# Tuning a minibinder against a YdhG-like protein

The target is a YdhG-like domain-containing protein from Actinomycetes.

Target sequence: MHMTVIDDYLAGYDGEHRRLMDQLRALIEQLAPQAEQAMAWGMPTYKVNGNLVHFAAGKRHVGFYPGADGVALVAERADAMGLKRSKGAIQFPLDRPLPVELVTEVVRFRLEQQLAKRR

Starting binder sequence: GLEDIPPEVAERARRKARRIFLEAKRRGQPPSDDPFPGLTREQIRAILKTMIAVVEDPEMRKYLQEALAEAGLEDEGDDFVFDEEFLKILD

This is the structural model for those sequences.
Amino acid sequence: MHMTVIDDYLAGYDGEHRRLMDQLRALIEQLAPQAEQAMAWGMPTYKVNGNLVHFAAGKRHVGFYPGADGVALVAERADAMGLKRSKGAIQFPLDRPLPVELVTEVVRFRLEQQLAKRR
Amino acid sequence: GLEDIPPEVAERARRKARRIFLEAKRRGQPPSDDPFPGLTREQIRAILKTMIAVVEDPEMRKYLQEALAEAGLEDEGDDFVFDEEFLKILD
């Protein structure tokens, strides 16, 4: 099997961090199968004409980093769901399910942005 | 911490920040491009926040703040130690 840099990153995690990151990875790859995989900012990174999204394990969460525009798109909904966030990040607590609909909306929006940068 | 940055650390951080910013401008690189390959997230947090604290040029500070946001490190703590390992990443 061909190992990617994201496979290498995930090999260092187990438990709830690993479970949640596996789910997030599967969803991103389903929505953006054309994305190249890399490490940037010390994080698993997906690229489509530049950075699309990143994710990484935090102390008691998994961080999702879709860029400031991606966070802004769903900021009010993330707040209403009790998810901590910053300008560039949304935190997914380890004791809650991945918010699949929120992630899907953000990734689709970001993918449209990156595809629009063609030429 | 950031309230008590040794002068030598501040000067090294300014010099490295200027190098990164000027190279990015010459190459047309946006703040989203990672200029720290191989560094851990903790190292990137420390170097970016130190640079932001010591640079005087508003354009450079804005560039570094946007990079900090891309890396998702804006709300992380500021309790770094300016030890030998930190000094090495400023080179």
């Amino acid at each position: 099997m061909h190992m990617t840099v994201i496979d290498d990153y995930l090999a260092g995690y187990d438990g709830e961090h690993r479970r949640l990151m596996d789910q997030l990875r599967a969803l991103i790859e389903q929505l953006a199968p054309q994305a190249e995989q890399a490490m940037a900012w010390g994080m698993p990174t997906y690229k489509v004409n530049g950075n699309l999204v990143h994710f990484a394990a935090g102390k008691r969460h998994v961080g999702f980093y879709p860029g400031a525009d991606g966070v802004a798109l769903v900021a009010e909904r993330a707040d209403a769901m009790g998810l901590k966030r910053s300008k560039g990040a949304i935190q997914f607590p380890l004791d809650r399910p991945l918010p699949v609909e929120l992630v899907t909306e953000v990734v689709r929006f970001r993918l449209e942005q990156q595809l629009a940068k063609r030429r | 911490g950031l309230e008590d940055i040794p002068p030598e650390v501040a000067e090294r951080a300014r010099r490295k920040a200027r190098r990164i910013f000027l190279e990015a401008k010459r190459r047309g690189q946006p703040p989203s491009d990672d200029p720290f390959p191989g560094l851990t997230r903790e190292q990137i947090r420390a170097i970016l926040k130190t640079m932001i604290a010591v640079v005087e040029d508003p354009e450079m500070r804005k560039y570094l703040q946007e990079a900090l946001a891309e890396a998702g490190l804006e709300d992380e703590g500021d309790d770094f130690v300016f030890d030998e390992e930190f000094l090495k990443i400023l080179d």

Every structure here, and every gain, loss or lack of change in binding, is computed rather than measured.

## 1. Asp34→Gly

The first mutant changes the binder's Asp34, a loop residue that rests against the target's Ala40 and Trp41 and hydrogen-bonds to the Trp41 backbone. With glycine there, the binder is predicted to bind far more weakly, so the starting design remains the incumbent, the best so far.

No reliable bound arrangement emerges. Glycine removes the hydrogen-bonding carboxylate and makes the loop more flexible, and either could be responsible.

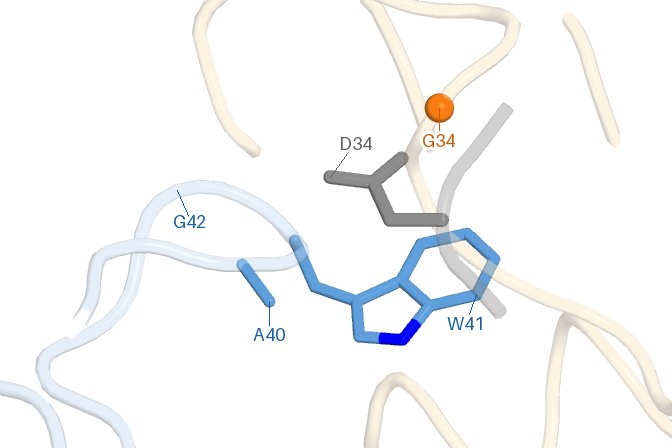
Asp34→Gly laid onto the starting pose, with the old side chain in gray, the new residue in orange and the target's Ala40, Trp41 and Gly42 in blue. In every panel, a dashed line is a polar contact in that particular model; a bond that most other predictions lack is treated as absent in the text.

## 2. Arg41→Glu

The binder's Arg41, in helix 2, hydrogen-bonds to the backbone of the target's Trp41 and lies along its Gly42 and Met43. The glutamate mutant is predicted to bind much more weakly than the incumbent.

Its position on the target is uncertain. Glutamate is shorter and cannot donate hydrogen bonds as arginine does, so it probably cannot hold this target loop.

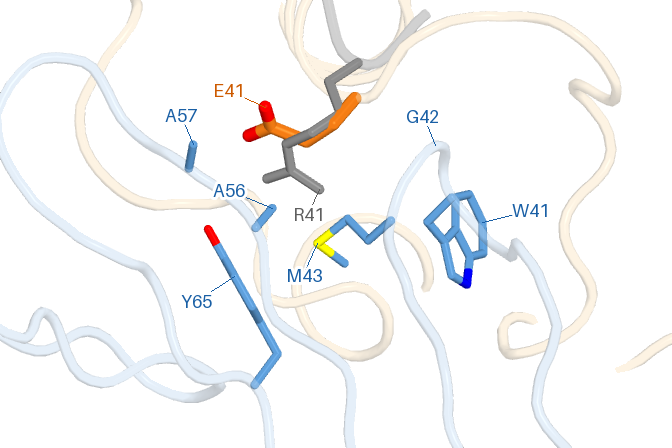
Arg41→Glu beside the target's Trp41, Gly42, Met43 and Tyr65.

## 3. Gln29→Glu

Gln29 sits in a binder loop and has no consistent contact with the target. Glutamate keeps its shape while adding a negative charge. This mutant is predicted to bind far more weakly and is dropped.

It has no dependable placement on the target. The contacts do not explain why.

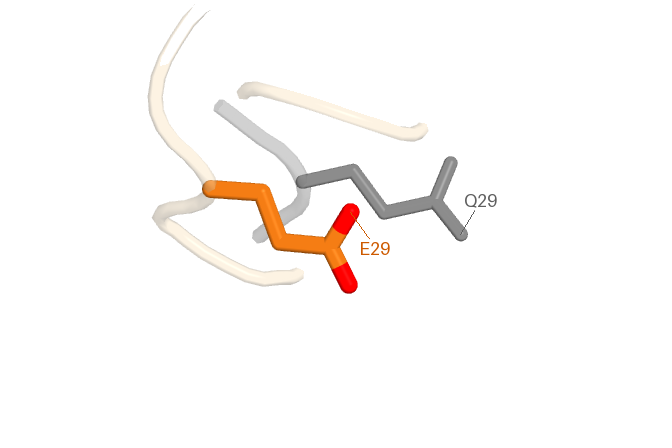
Gln29→Glu, with no target residue near enough to show.

## 4. Ile44→Gly

In the binder's helix 2, Ile44 presses against the target's Trp41. Stripping it to glycine gives a design predicted to bind much more weakly, and the incumbent stands.

The complex is no longer well defined. The likely costs are the loss of hydrophobic cover for the tryptophan and a less stable helix.

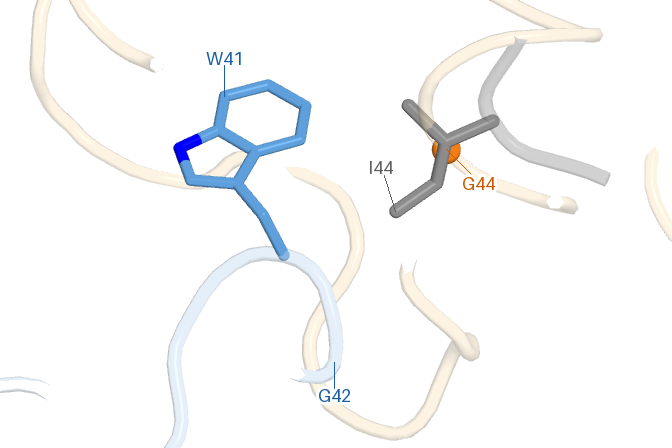
Ile44→Gly next to the target's Trp41 and Gly42.

## 5. Asp34→Phe

This substitution puts an aromatic ring in place of the binder's Asp34, which touches the target's Ala40 and Trp41 and bonds to the latter's backbone. The mutant is predicted to bind far more weakly.

No convincing complex forms in the model. Since both a tiny and a bulky replacement fare badly, the missing hydrogen bond is a plausible common cause.

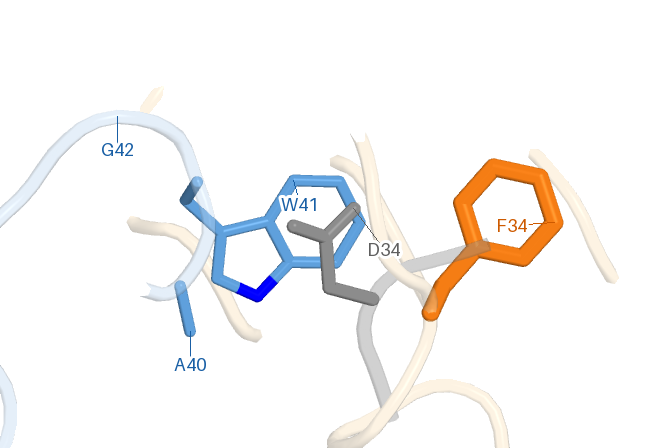
Asp34→Phe alongside the target's Ala40, Trp41 and Gly42.

## 6. Arg26→Lys, Ser32→Ala, Asp33→Glu and Glu70→Ala

The binder's Arg26, in helix 1, has no regular target partner. In the following loop, Ser32 hydrogen-bonds through its backbone to the target's Trp41 and Asn51, and Asp33 grazes that tryptophan. Glu70, in helix 3, leans on it too and hydrogen-bonds to the target's Asn51 and His54.

The combination is predicted to bind much more weakly and cannot be placed with confidence. Losing Glu70's hydrogen bonds is a natural suspect, but four simultaneous substitutions leave the cause open.

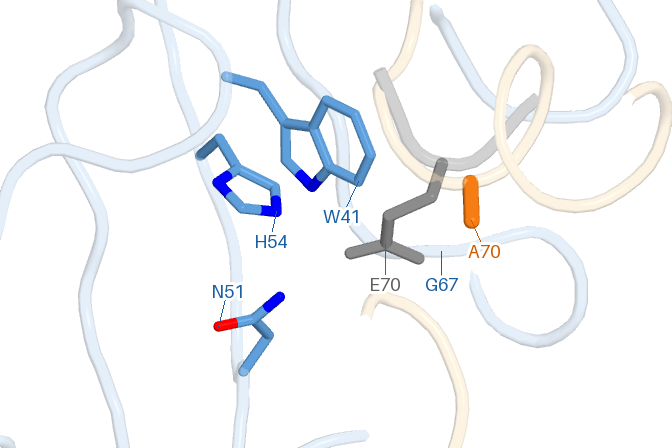
Glu70→Ala laid onto the incumbent's pose, near the target's Trp41, Asn51 and His54.

## 7. Glu74→His

Glu74, in the loop after the binder's helix 3, hydrogen-bonds to the backbone of the target's Lys87. The histidine version is predicted to bind far more weakly than the incumbent.

His74 touches Lys87 without that bond, and the binder's Asp75 now meets the target's Ser86. Further off, the target's Trp41 loses its backbone bond to the binder's Arg41 and its contact with Glu70. The Glu74 carboxylate may help hold the whole interface in register.

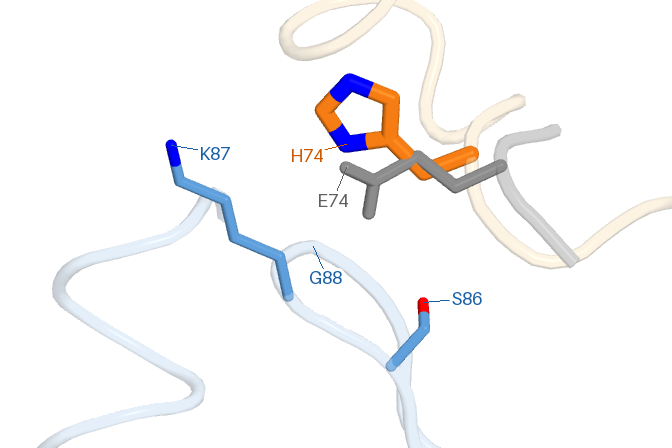
Glu74→His by the target's Ser86, Lys87 and Gly88.

## 8. Ser32→Thr, Asp34→Phe, Ala67→Tyr and Ala69→Arg

The binder's loop residues Ser32 and Asp34 both hydrogen-bond to the target's Trp41. In helix 3, Ala67 touches that tryptophan, while Ala69 skims the target's Lys87 and Gly88. With all four replaced, the binder is predicted to bind much more weakly.

Thr32 keeps its backbone bonds, Phe34 and Tyr67 contact the tryptophan, and Arg69 finds no steady partner. The binder's Pro31 and Asp33 now engage Trp41, but Pro35 and Phe36 let go, and the bonds from positions 34 and 41 disappear. Asp34→Phe is damaging alone and could be enough to explain this.

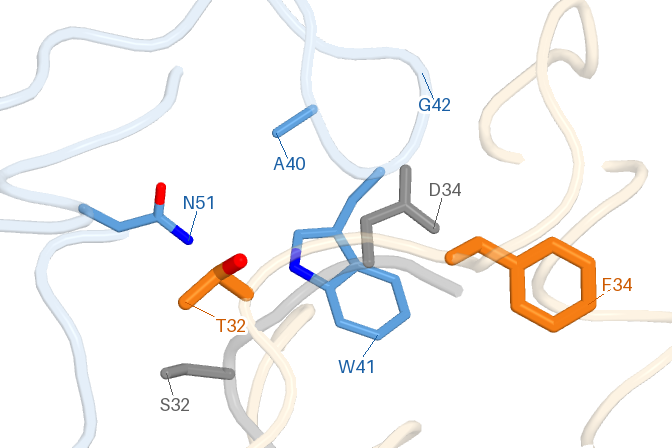
Ser32→Thr and Asp34→Phe with the target's Ala40, Trp41 and Asn51.

## 9. Ala67→Ser

Ala67 points from the binder's helix 3 onto the target's Trp41, and serine adds a hydroxyl to it. The mutant is predicted to bind more tightly and becomes the incumbent.

Ser67 still touches Trp41, with no new hydrogen bond to the target. It appears small enough to fit, though the contacts do not account for the gain.

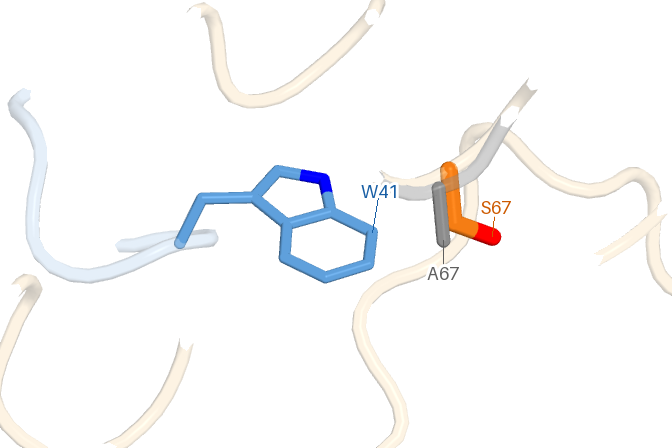
Ala67→Ser against the target's Trp41.

## 10. Ser67→Ile

The binder's new Ser67, in contact with the target's Trp41, becomes a larger, hydrophobic isoleucine. This design is predicted to bind far more weakly, so serine stays.

No trustworthy bound structure results. Alanine and serine both suit the position, which suggests that branched isoleucine crowds the tryptophan. Tyrosine's poor showing in mutant 8 fits that reading, although it was not tested alone.

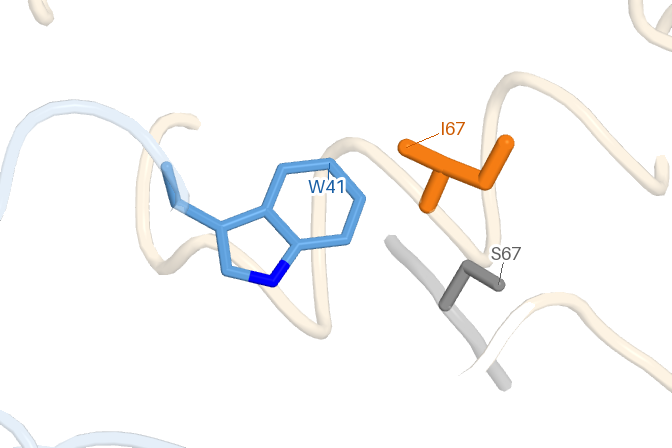
Ser67→Ile next to the target's Trp41.

## 11. Ala69→Ser, Glu70→Asn, Glu74→Tyr and Asp75→Ile

These substitutions span helix 3 and the next loop. The incumbent's Ala69 touches the target's Lys87, and Glu74 bonds to that lysine's backbone. Glu70 engages the target's Trp41, Asn51 and His54, while Asp75 brushes its Arg85 and Ser86.

The mutant is predicted to bind much more weakly, and its placement is unresolved. Removing both hydrogen-bonding glutamates is a likely cause, but no one substitution can be singled out.

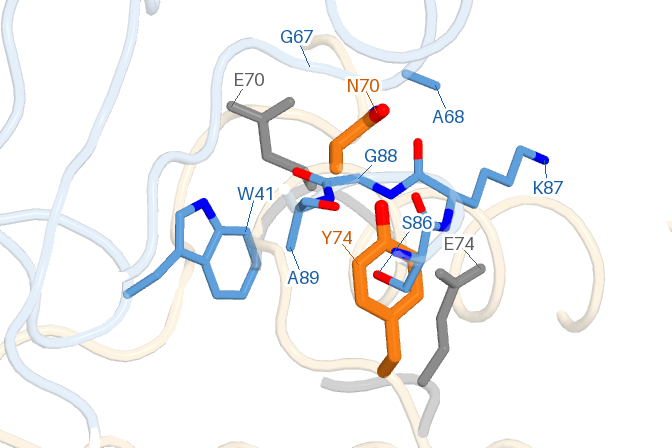
Glu74→Tyr and Glu70→Asn laid onto the incumbent's pose, near the target's Trp41, Ser86, Lys87 and Gly88.

## 12. Asp33→Glu

The binder's loop residue Asp33 makes only glancing contact with the target's Trp41. Lengthened by one carbon to glutamate, it yields a mutant predicted to bind more tightly. The new incumbent carries Glu33 and Ser67.

Glu33 forms a salt bridge with the target's Lys47, probably thanks to its extra reach. The same substitution was part of mutant 6, so a poor combination can hide a useful change.

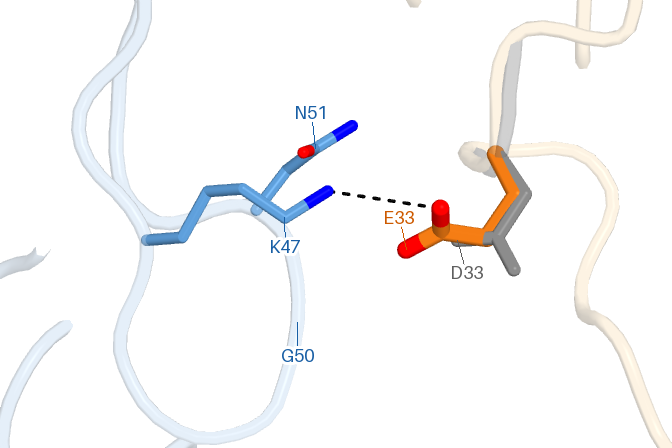
Asp33→Glu with the target's Lys47, Gly50 and Asn51.

## 13. Glu74→His

In this incumbent, Glu74 hydrogen-bonds to the target's Ser86 and the Lys87 backbone, and also lies against Lys87. Once again, the histidine mutant is predicted to bind far more weakly.

His74 only grazes Ser86, and the binder's Arg41 again loses its bond to the target's Trp41 backbone. The repeat supports the idea that the two contact sites depend on each other.

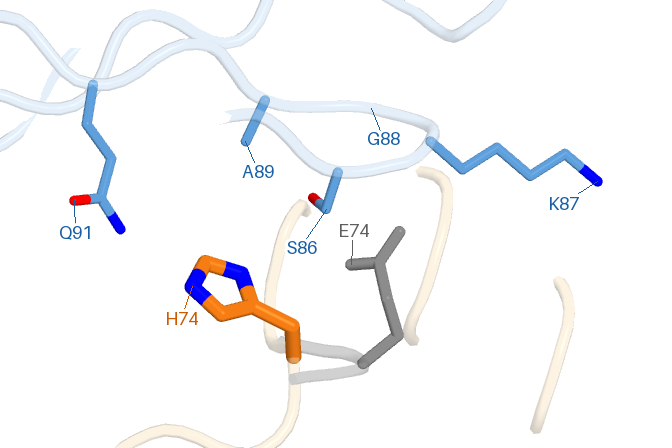
Glu74→His near the target's Ser86, Lys87, Gly88 and Ala89.

## 14. Ala71→Met

Ala71, in the binder's helix 3, sits against the target's Trp41. With a long, flexible methionine there, the design is predicted to bind much more weakly, and alanine is kept.

Met71 still touches Trp41, but the binder's Glu70 loses both its contact with that tryptophan and its bond to the target's His54. The binder's Arg41 switches its bond from the Trp41 backbone to the target's Tyr65. The added bulk seems to push these partners out of position.

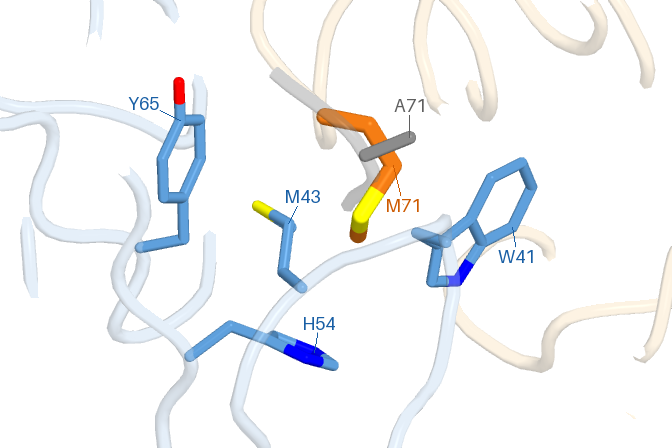
Ala71→Met among the target's Trp41, Met43, His54 and Tyr65.

## 15. Gln29→Asp, Lys62→Ala, Ala69→Ile and Phe82→Tyr

Of these binder residues, only Ala69 in helix 3 has a steady target contact, with Lys87. Lys62 is in the same helix, and Gln29 and Phe82 lie in loops. The mutant is predicted to bind more tightly, and all four substitutions pass into the incumbent.

Ile69 rests on Lys87, while the other three still lack steady contacts. Isoleucine may cover the lysine's hydrocarbon stem better, but its contribution is not isolated. Asp29's presence also makes negative charge alone a doubtful explanation for mutant 3.

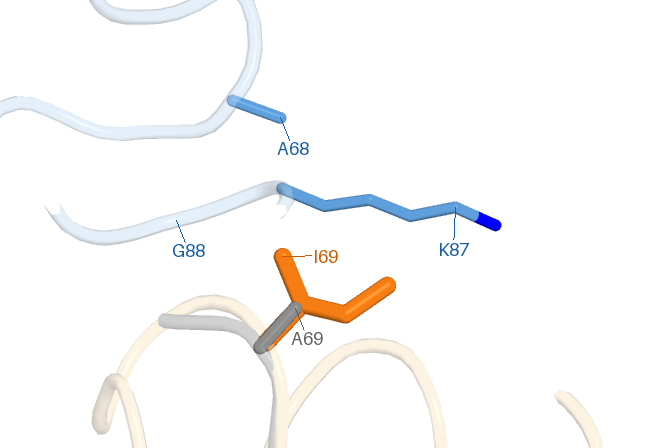
Ala69→Ile beside the target's Ala68, Lys87 and Gly88.

## 16. Asp34→Phe

The updated incumbent's Asp34 still touches the target's Ala40 and Trp41 and bonds to the Trp41 backbone. With phenylalanine instead, it is predicted to bind far more weakly, so aspartate stays.

Phe34 hardly reaches the tryptophan, and the binder's Pro35 loses contact with it. The binder's Arg41 leaves the target's Trp41 backbone and Gly42 for its Tyr65. Gains elsewhere apparently cannot replace the aspartate's hydrogen bond.

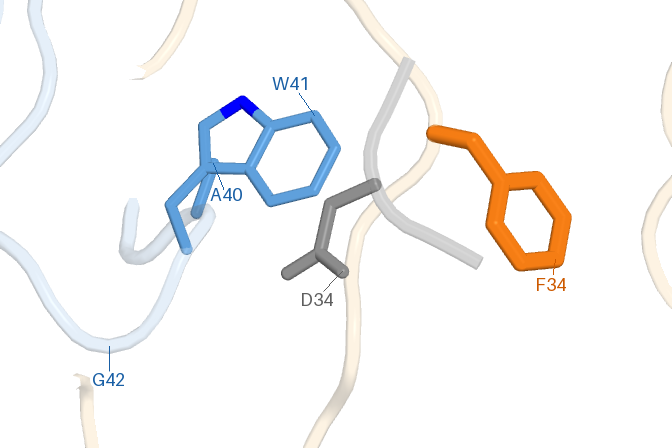
Asp34→Phe by the target's Ala40, Trp41 and Gly42.

## What this target wants from a binder

The best design is mutant 15, which carries Gln29→Asp, Asp33→Glu, Lys62→Ala, Ala67→Ser, Ala69→Ile and Phe82→Tyr. It is predicted to bind far more tightly than the starting design, with a confidently modelled interface.

Final binder sequence: GLEDIPPEVAERARRKARRIFLEAKRRGDPPSEDPFPGLTREQIRAILKTMIAVVEDPEMRAYLQESLIEAGLEDEGDDFVYDEEFLKILD

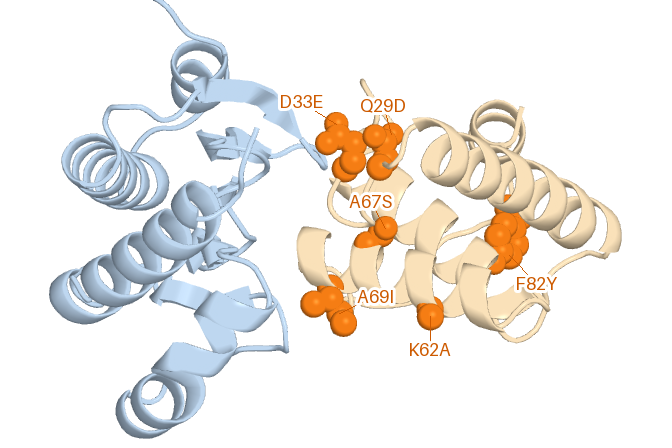
The whole final complex, with the target in pale blue, the binder in pale orange and the side chains that differ from the start as orange spheres.

The predictions favor a binder that surrounds the target's Trp41. The binder's Pro35, Phe36 and Ile44 supply hydrophobic cover, while positions 67 and 71 suit small side chains, serine and alanine respectively. Hydrogen bonds appear to secure the fit: Asp34 and Arg41 hold the tryptophan's backbone, Ser32 contributes its own backbone, and Glu70 reaches the target's Asn51 and His54.

At the target's loop from Ser86 to Gly88, the predictions favor a hydrogen-bonding glutamate at binder position 74 and accept isoleucine at 69. They also prefer glutamate to aspartate at 33, although its salt bridge to the target's Lys47 is not among the final design's steady contacts.

The computed results argue against bulk at binder positions 67 and 71, glycine at 44, charge reversal at 41, and trading the carboxylates at 34 or 74 for rings. Even beside a target tryptophan, a well-placed hydrogen bond appears to be worth more than extra hydrophobic surface.